Side-chain recognition between a minibinder and L-threonylcarbamoyladenylate synthase

Target, a bacterial L-threonylcarbamoyladenylate synthase: MIKNIPIDHPEIYSICKHSLDCGKVVIYPTDTLYGFGVDARNAAAIKKLNRIKRRSSPMSIVVKNFDQLSRFAILSKEKKKFVKQNINKKTTFILPSIDGIVHKSIMGDNNLIGYRVPNNTIGPKLVSKIGYPITTTSVNRHGRKPMINPEEMIDEFGKEVDIIINAGVLPTTTGSTIYILKNDQFQILR

Starting minibinder, 63 residues: RELKLPPKITLEEFLEYVKKNLTPSQRERFERELAEFIETNGADDPFGLIDFAFRFFSRVQKE

Co-folded model of the target and the binder:
């Protein structure tokens, strides 16, 4: 049975860490939508998440801050400056990356990883506490629009998800702005 | 050999741009495989669709 944990719970980080360390799926709020999170290095946890959503394509991750992103991604100094200036503006950066950061099943071709650092949200702080990146993908069944209401998520996923970090109904239904590096230039996809 | 993308486009425009750089038979294959990708993975994840399209384009250039 899913545990409904309010976002201001005094032990929220230790509760989530235990769940994630055990390979469980959690639902947590971001600066855009709620997301499904698992340990991004854990093949079995990723496979479970893929079964819930009926998908097997690449998946973005949350990292703790820009400095961590900059150690993982393969970028020139100029490109790092651009990423630093934009990473906290509801964005995802799809970047070539070093090996060993996440399980290969959520990477794109040529070691692409989708990075998020959602400012003033629980995700980056949770990553800092647990010591590994977590996935972020919208909360929905295959072919359905993303959900924004935690009560509906509990009804739909209550037997498949270990905890939900409940921040109430989120104000937006739109995802992040996507940046991808191609031909040594950033391309913006809405 | 490489796509020359506009600096800012929608996902729909991106997919059309990839198709414009394919032969007619390659476009037919692209449409079929894109439909299969969406059926399997959904259409709500831009990362997956972008990755699919780049992988397809790269593959057909080696043929």
């Amino acid at each position: 049975m899913i545990k409904n944990i309010p976002i201001d719970h005094p032990e929220i980080y230790s509760i989530c860490k235990h769940s994630l360390d055990c390979g469980k799926v959690v639902i947590y709020p971001t600066d855009t939508l709620y997301g499904f999170g698992v340990d991004a290095r854990n093949a079995a946890a990723i496979k479970k998440l893929n079964r819930i959503k009926r998908r097997s394509s690449p998946m973005s991750i949350v990292v703790k801050n820009f400095d961590q992103l900059s150690r993982f991604a393969i970028l020139s100094k100029e490109k790092k400056k651009f990423v630093k200036q934009n990473i906290n503006k509801k964005t995802t950066f799809i970047l070539p990356s070093i090996d060993g950061i996440v399980h290969k099943s959520i990477m794109g071709d040529n070691n692409l990883i989708g990075y998020r650092v959602p400012n003033n949200t629980i995700g980056p702080k949770l990553v800092s506490k647990i010591g590994y990146p977590i996935t972020t993908t919208s909360v929905n069944r295959h072919g359905r629009k993303p959900m924004i209401n935690p009560e509906e998520m509990i009804d739909e996923f209550g037997k498949e998800v270990d905890i939900i970090i409940n921040a109430g109904v989120l104000p937006t239904t739109t995802g992040s702005t996507i940046y991808i590096l191609k031909n040594d230039q950033f391309q913006i996809l809405r | 050999r490489e796509l020359k993308l506009p600096p800012k486009i929608t996902l729909e425009e991106f997919l059309e741009y990839v198709k414009k750089n394919l032969t007619p038979s390659q476009r037919e294959r692209f449409e079929r495989e894109l439909a299969e990708f969406i059926e399997t993975n959904g259409a709500d994840d831009p990362f997956g669709l972008i990755d699919f399209a780049f992988r397809f384009f790269s593959r057909v250039q080696k043929e």

The binder's N-terminal loop ran along the target strand bearing Gln187, Ile188 and Leu189. Its second helix met the target's polar Arg54–Ser57 loop, and its third covered a largely hydrophobic surface that included Met59, Ile94, Leu112 and Ile180, with Asp109 alongside. All structures and effects described here came from computed models, and none was measured.

1. The p.Lys8Ile/p.Arg55His variant of the binder was predicted to lose much of its affinity. Binder Lys8 had rested against target Ile188, and binder Arg55 had formed a salt bridge with target Asp109. The variant could not be placed reliably. A shorter, mostly neutral histidine would probably forfeit that bridge, although either mutation could have contributed.

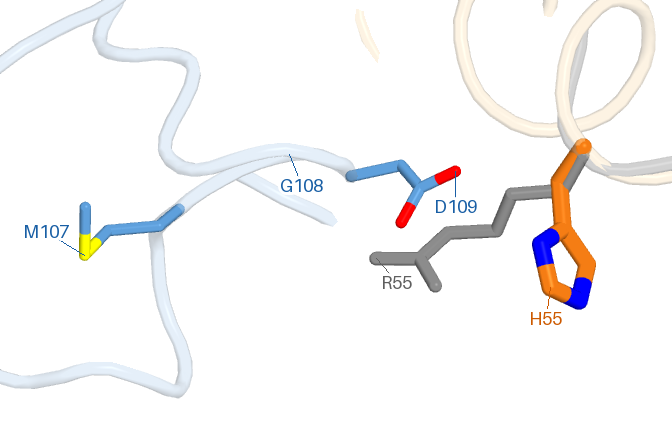
Binder p.Arg55His, overlaid on the earlier pose, with the old side chain gray, the new one orange, and target Met107, Gly108 and Asp109 blue. Only one of the repeated predictions is pictured each time, with dashes for its possible hydrogen bonds; the description keeps to bonds found in a majority of the models.

2. The p.Asn41Gln/p.Pro46Met variant showed reduced binding in the model. Binder Asn41 had packed against target Arg55 and Ser57 and hydrogen-bonded to the backbone of Ser56 and Ser57; glutamine engaged only Arg55 and Ser56. Binder Met46 kept proline's contact with target Ile178 and added Arg190. A poorer fit of the longer amide, or the loss of proline's rigidity, may have outweighed the new contacts.

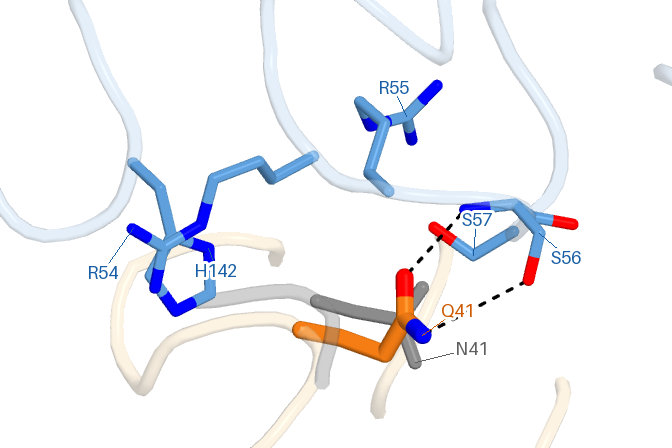
Binder p.Asn41Gln beside target Arg55, Ser56 and Ser57.

3. The p.Pro6His/p.Asn41Gln mutant was expected to bind far less avidly than the current lead, still the starting design. Binder Pro6 had only grazed target Gln187. No dependable binding mode emerged, whereas the previous Gln41 variant had retained one, suggesting that Pro6 helped to shape its loop.

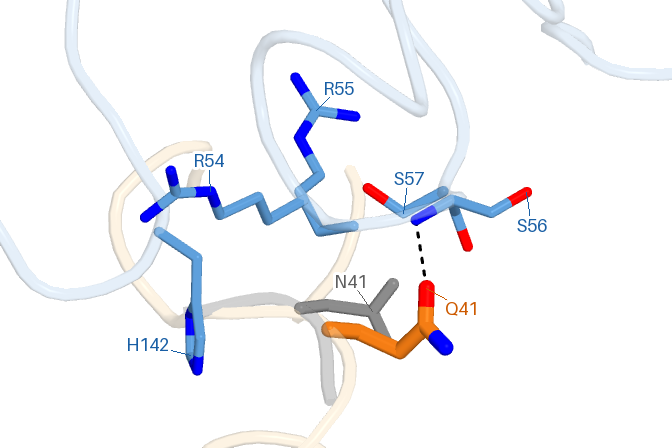
Binder p.Asn41Gln with the target's Arg54–Ser57 loop and His142.

4. The p.Thr40Lys/p.Phe47Trp variant was judged inconsequential for predicted binding. Like phenylalanine, binder Trp47 lay against target Pro58, Met59, Ile94, Gly108 and Leu112, although it gave up Ile113 and Gly114. Binder residue 40 remained peripheral. The hydrophobic patch apparently accepted either aromatic ring.

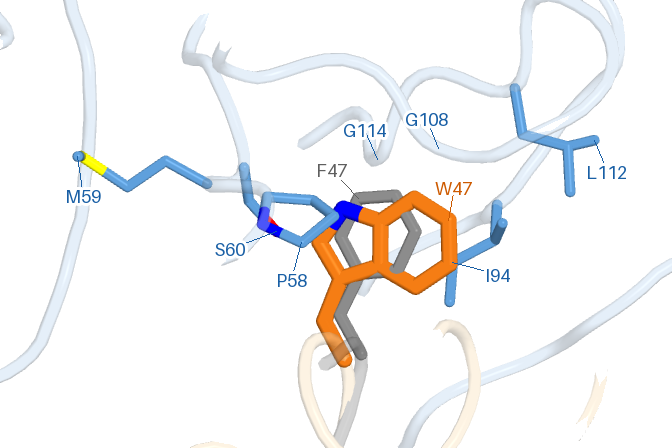
Binder p.Phe47Trp among target Pro58, Met59, Ile94 and Leu112.

5. Variant p.Phe37Thr/p.Glu39Asp led to a large predicted loss of affinity. Binder Thr37 lacked the ring's contact with target Ser57, and binder Asp39 kept a backbone hydrogen bond to target His142 but lost the one to Arg54. Binder Asn41 also let go of target Arg55 and Ser56, so the pair may have unseated the second helix.

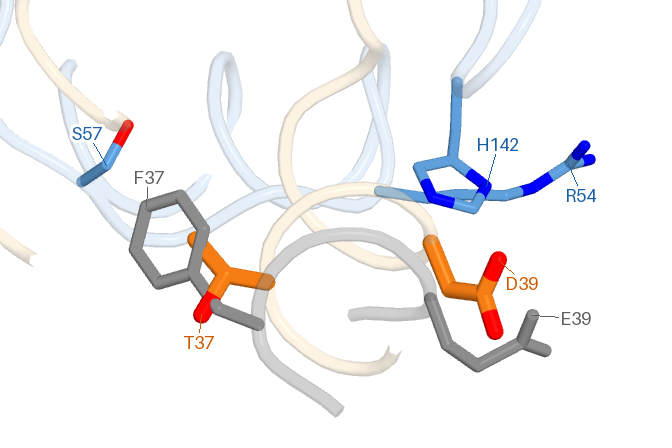
Binder p.Phe37Thr and p.Glu39Asp near target Arg54, Ser57 and His142.

6. The p.Leu5Lys/p.Asn41Gly variant was computed to lose affinity sharply. Binder Leu5 had leaned on target Gln187, and binder Asn41 had bonded to the target's polar loop. No credible complex was obtained. Glycine has no side chain for such bonds and tends to weaken helices, but its effect could not be separated from that of the lysine.

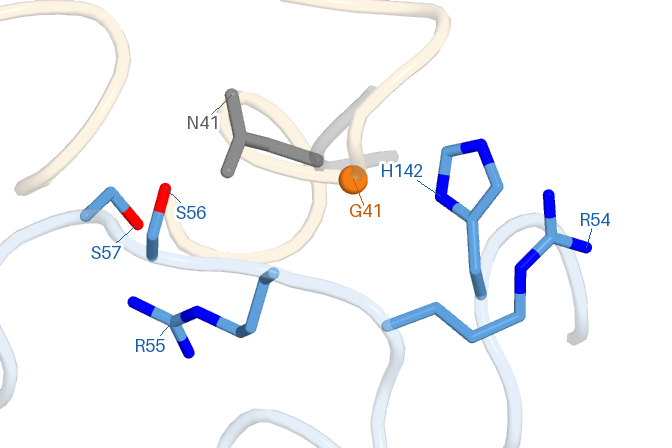
Binder p.Asn41Gly beside target Arg55, Ser56 and Ser57.

7. The p.Asp45Ser/p.Phe54Asn variant showed reduced predicted binding. The salt bridge from binder Asp45 to target Arg55 became a hydrogen bond. At binder position 54, packing against target Ile180 and Lys182 gave way to a hydrogen bond with Lys182. These neutral polar contacts were probably poor substitutes for charge pairing and nonpolar burial.

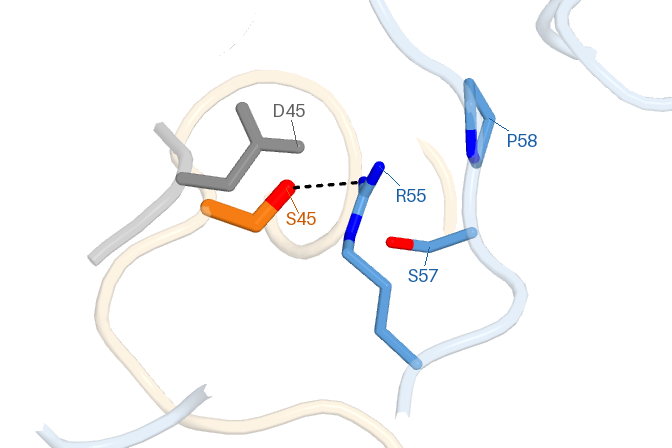
Binder p.Asp45Ser near target Arg55, Ser57 and Pro58.

8. The p.Leu3Ile/p.Asn41Gln mutant was expected to bind less avidly than the current lead. Binder residue 3 stayed marginal, shifting from target Asn183 to Gln187. Binder Gln41 preserved the hydrogen bonds to the target backbone but packed against Ser56 instead of Arg55 and Ser57. This suggested that side-chain length mattered as well as bonding, although glutamine was never tried alone.

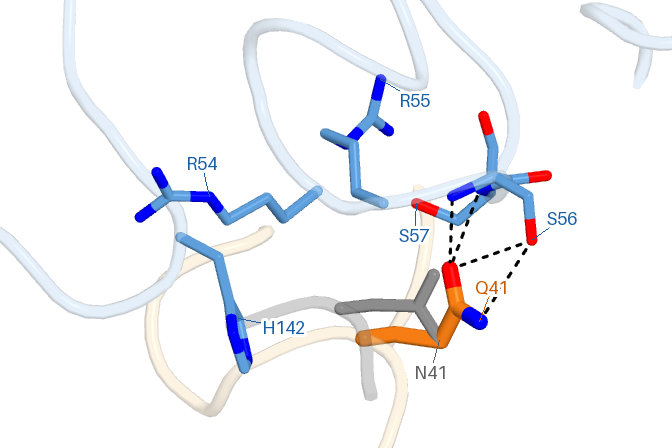
Binder p.Asn41Gln with target Arg54–Ser57 and His142.

9. For the p.Lys8Glu/p.Phe47Trp variant, the computed verdict was essentially unchanged binding. Binder Glu8 retained the contact with target Ile188 and added a salt bridge to Arg190, while binder Trp47 again occupied the hydrophobic patch without reaching target Ile113 or Gly114. The new ion pair brought no evident net benefit, and neither mutation was kept at this stage.

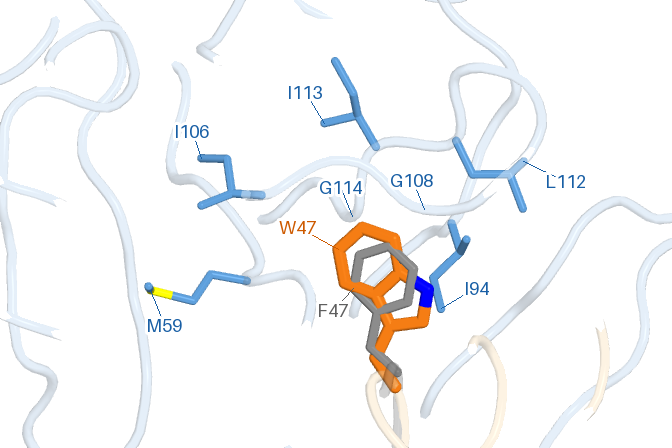
Binder p.Phe47Trp among target Met59, Ile94, Leu112 and Ile113.

10. Variant p.Gly42Thr/p.Ile50Asp gave a steep fall in predicted affinity. Binder Gly42 had brushed target His142, and binder Ile50 had packed against target Leu189. The variant's placement was uncertain. Burying a carboxylate against a nonpolar surface was probably costly, and threonine may also have strained the binder loop.

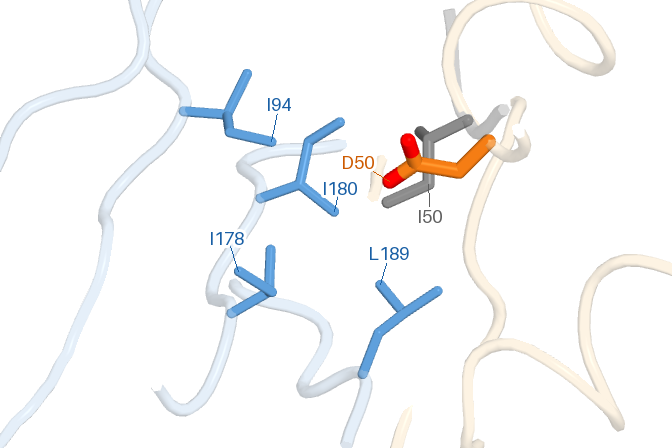
Binder p.Ile50Asp, overlaid on the earlier pose, near target Ile94, Ile178, Ile180 and Leu189.

11. The p.Asn41His/p.Ile50Val variant was predicted to lose a great deal of affinity. It yielded no trustworthy complex to inspect. Histidine may have failed to reproduce the bonds from binder Asn41 to the target backbone, while the shorter valine may have reached target Leu189 less well.

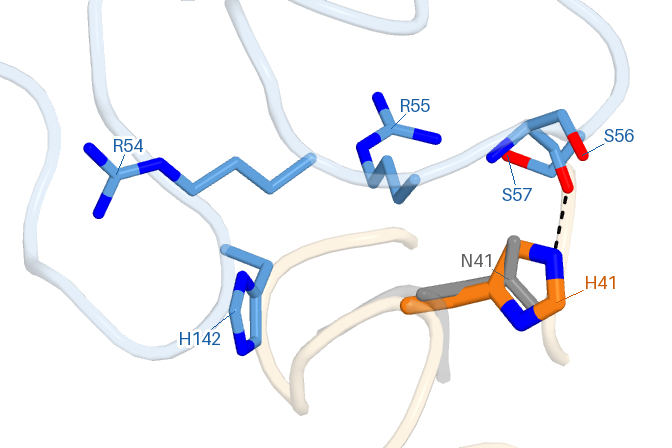
Binder p.Asn41His beside target Arg55, Ser56 and Ser57.

12. The p.Ile9Ser/p.Leu11Met variant showed improved binding in the model and became the current lead. Binder Ser9 kept the main-chain hydrogen bond with target Ile188 and extended the pairing to Arg190. Binder Met11 settled against target Leu189, which leucine had scarcely reached. A closer fit along this strand plausibly explained the gain, though neither mutation was isolated.

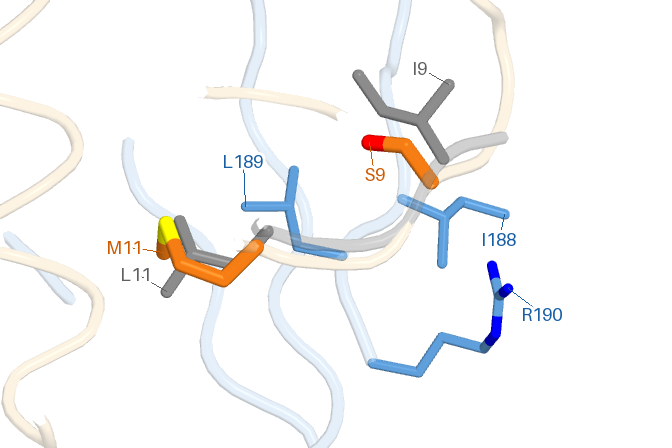
Binder p.Ile9Ser and p.Leu11Met along target Ile188, Leu189 and Arg190.

13. The p.Pro7Lys/p.Lys8Glu/p.Phe47Trp/p.Ser58His mutant was expected to bind more avidly than the current lead, and all its mutations were carried forward. Binder Lys7 maintained main-chain pairing with target Ile188, and binder Glu8 replaced a like-charge approach to target Arg190 with a salt bridge. Binder Trp47 held the hydrophobic patch, and His58 came lightly against target Asp109. Binder Ile50 and Phe54 gained contacts with target Ile178 and Leu112, respectively, while binder Asn41 lost its bond to target Ser57. Because Glu8 and Trp47 together had earlier been neutral, the benefit may have depended on the other mutations or on the new background.

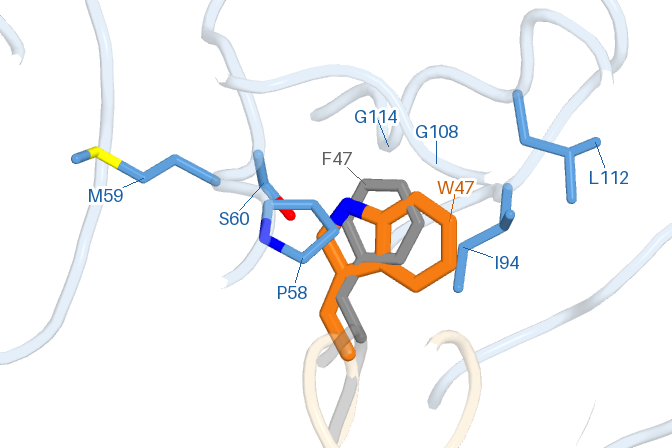
Binder p.Phe47Trp among target Pro58, Met59, Ile94 and Leu112.

14. The p.Tyr17Ser/p.Thr40Lys variant was judged beneficial for predicted binding and became the current lead. Binder residue 17 made no persistent target contact in either form. Binder Lys40 lost threonine's backbone hydrogen bond to target His142 and merely skimmed that residue and the target's Arg54–Ser56 stretch. The contacts did not explain the improvement.

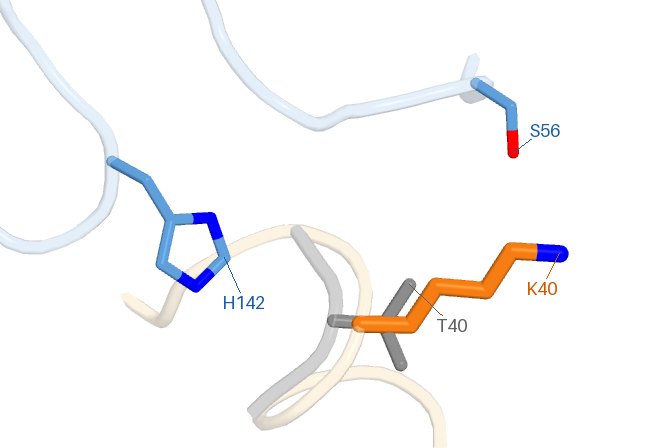
Binder p.Thr40Lys near target Ser56 and His142.

15. Variant p.Leu5Lys/p.Arg55Tyr led to a large loss of predicted affinity. Binder Lys5 left target Gln187, and binder Tyr55 made only glancing contact with target Asp109 in place of the salt bridge. The binder shifted, losing contacts with target Asn183 and the packing of its Met11 against target Leu189. Both positions had figured in earlier large losses, so either could have been responsible.

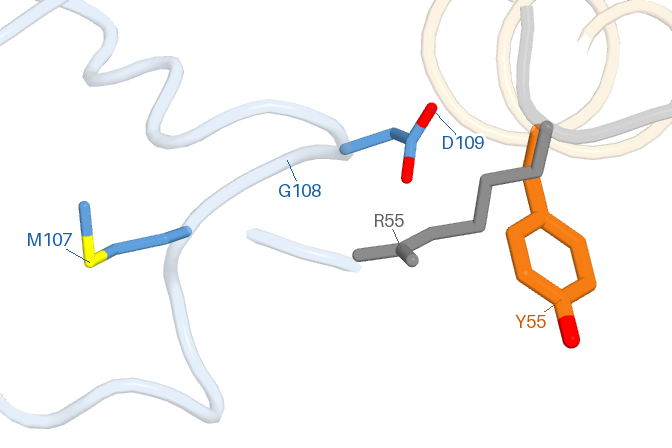
Binder p.Arg55Tyr near target Met107, Gly108 and Asp109.

16. The p.Ser9Glu/p.Asn41His variant was computed to lose affinity. Binder Glu9 preserved the main-chain bonds with target Ile188 and Arg190. Binder His41 still lay against target Arg55 but lost the hydrogen bond to the Ser56 backbone. The binder's N-terminus also rearranged, releasing target Asn183 as binder Pro6 gained contacts. Either disturbance may have contributed.

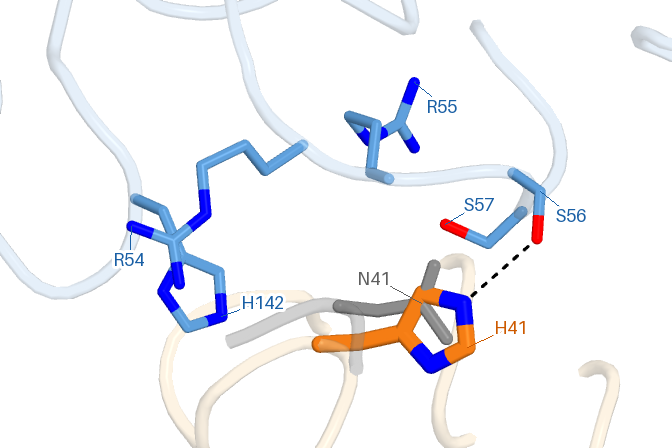
Binder p.Asn41His with the target's Arg54–Ser57 loop and His142.

The best design was variant 14, which was predicted to bind far better than the starting minibinder, with a confidently modelled interface. It carried p.Pro7Lys, p.Lys8Glu, p.Ile9Ser, p.Leu11Met, p.Tyr17Ser, p.Thr40Lys, p.Phe47Trp and p.Ser58His.

Final sequence: RELKLPKESTMEEFLESVKKNLTPSQRERFERELAEFIEKNGADDPWGLIDFAFRFFHRVQKE

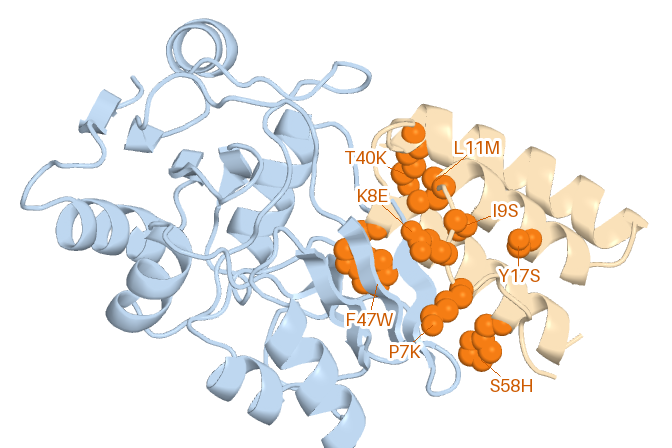
The final complex, with the target pale blue, the binder pale orange, and side chains that differ from the start as orange spheres.

The predictions favored a binder whose residues 7 and 9 paired through the main chain with target Ile188 and Arg190, accompanied by Leu5, an acidic residue 8, and nonpolar Met11 and Phe14 against target Leu189. On the binder's third helix they favored phenylalanine or tryptophan at 47, isoleucine at 50 and phenylalanine at 54 over the hydrophobic surface, with arginine at 55 pairing with target Asp109. At the target's polar loop they favored binder Phe37, Glu39 and the compact amide of Asn41, with binder Asp45 opposite target Arg55.

Mutations always came in combination, so these preferences remained inferences. On that evidence, the changes to avoid were replacing binder Asn41, shrinking residues 37 and 39 together, putting lysine at 5, placing smaller or polar side chains at 50 and 54, and removing the charges at 45 and 55.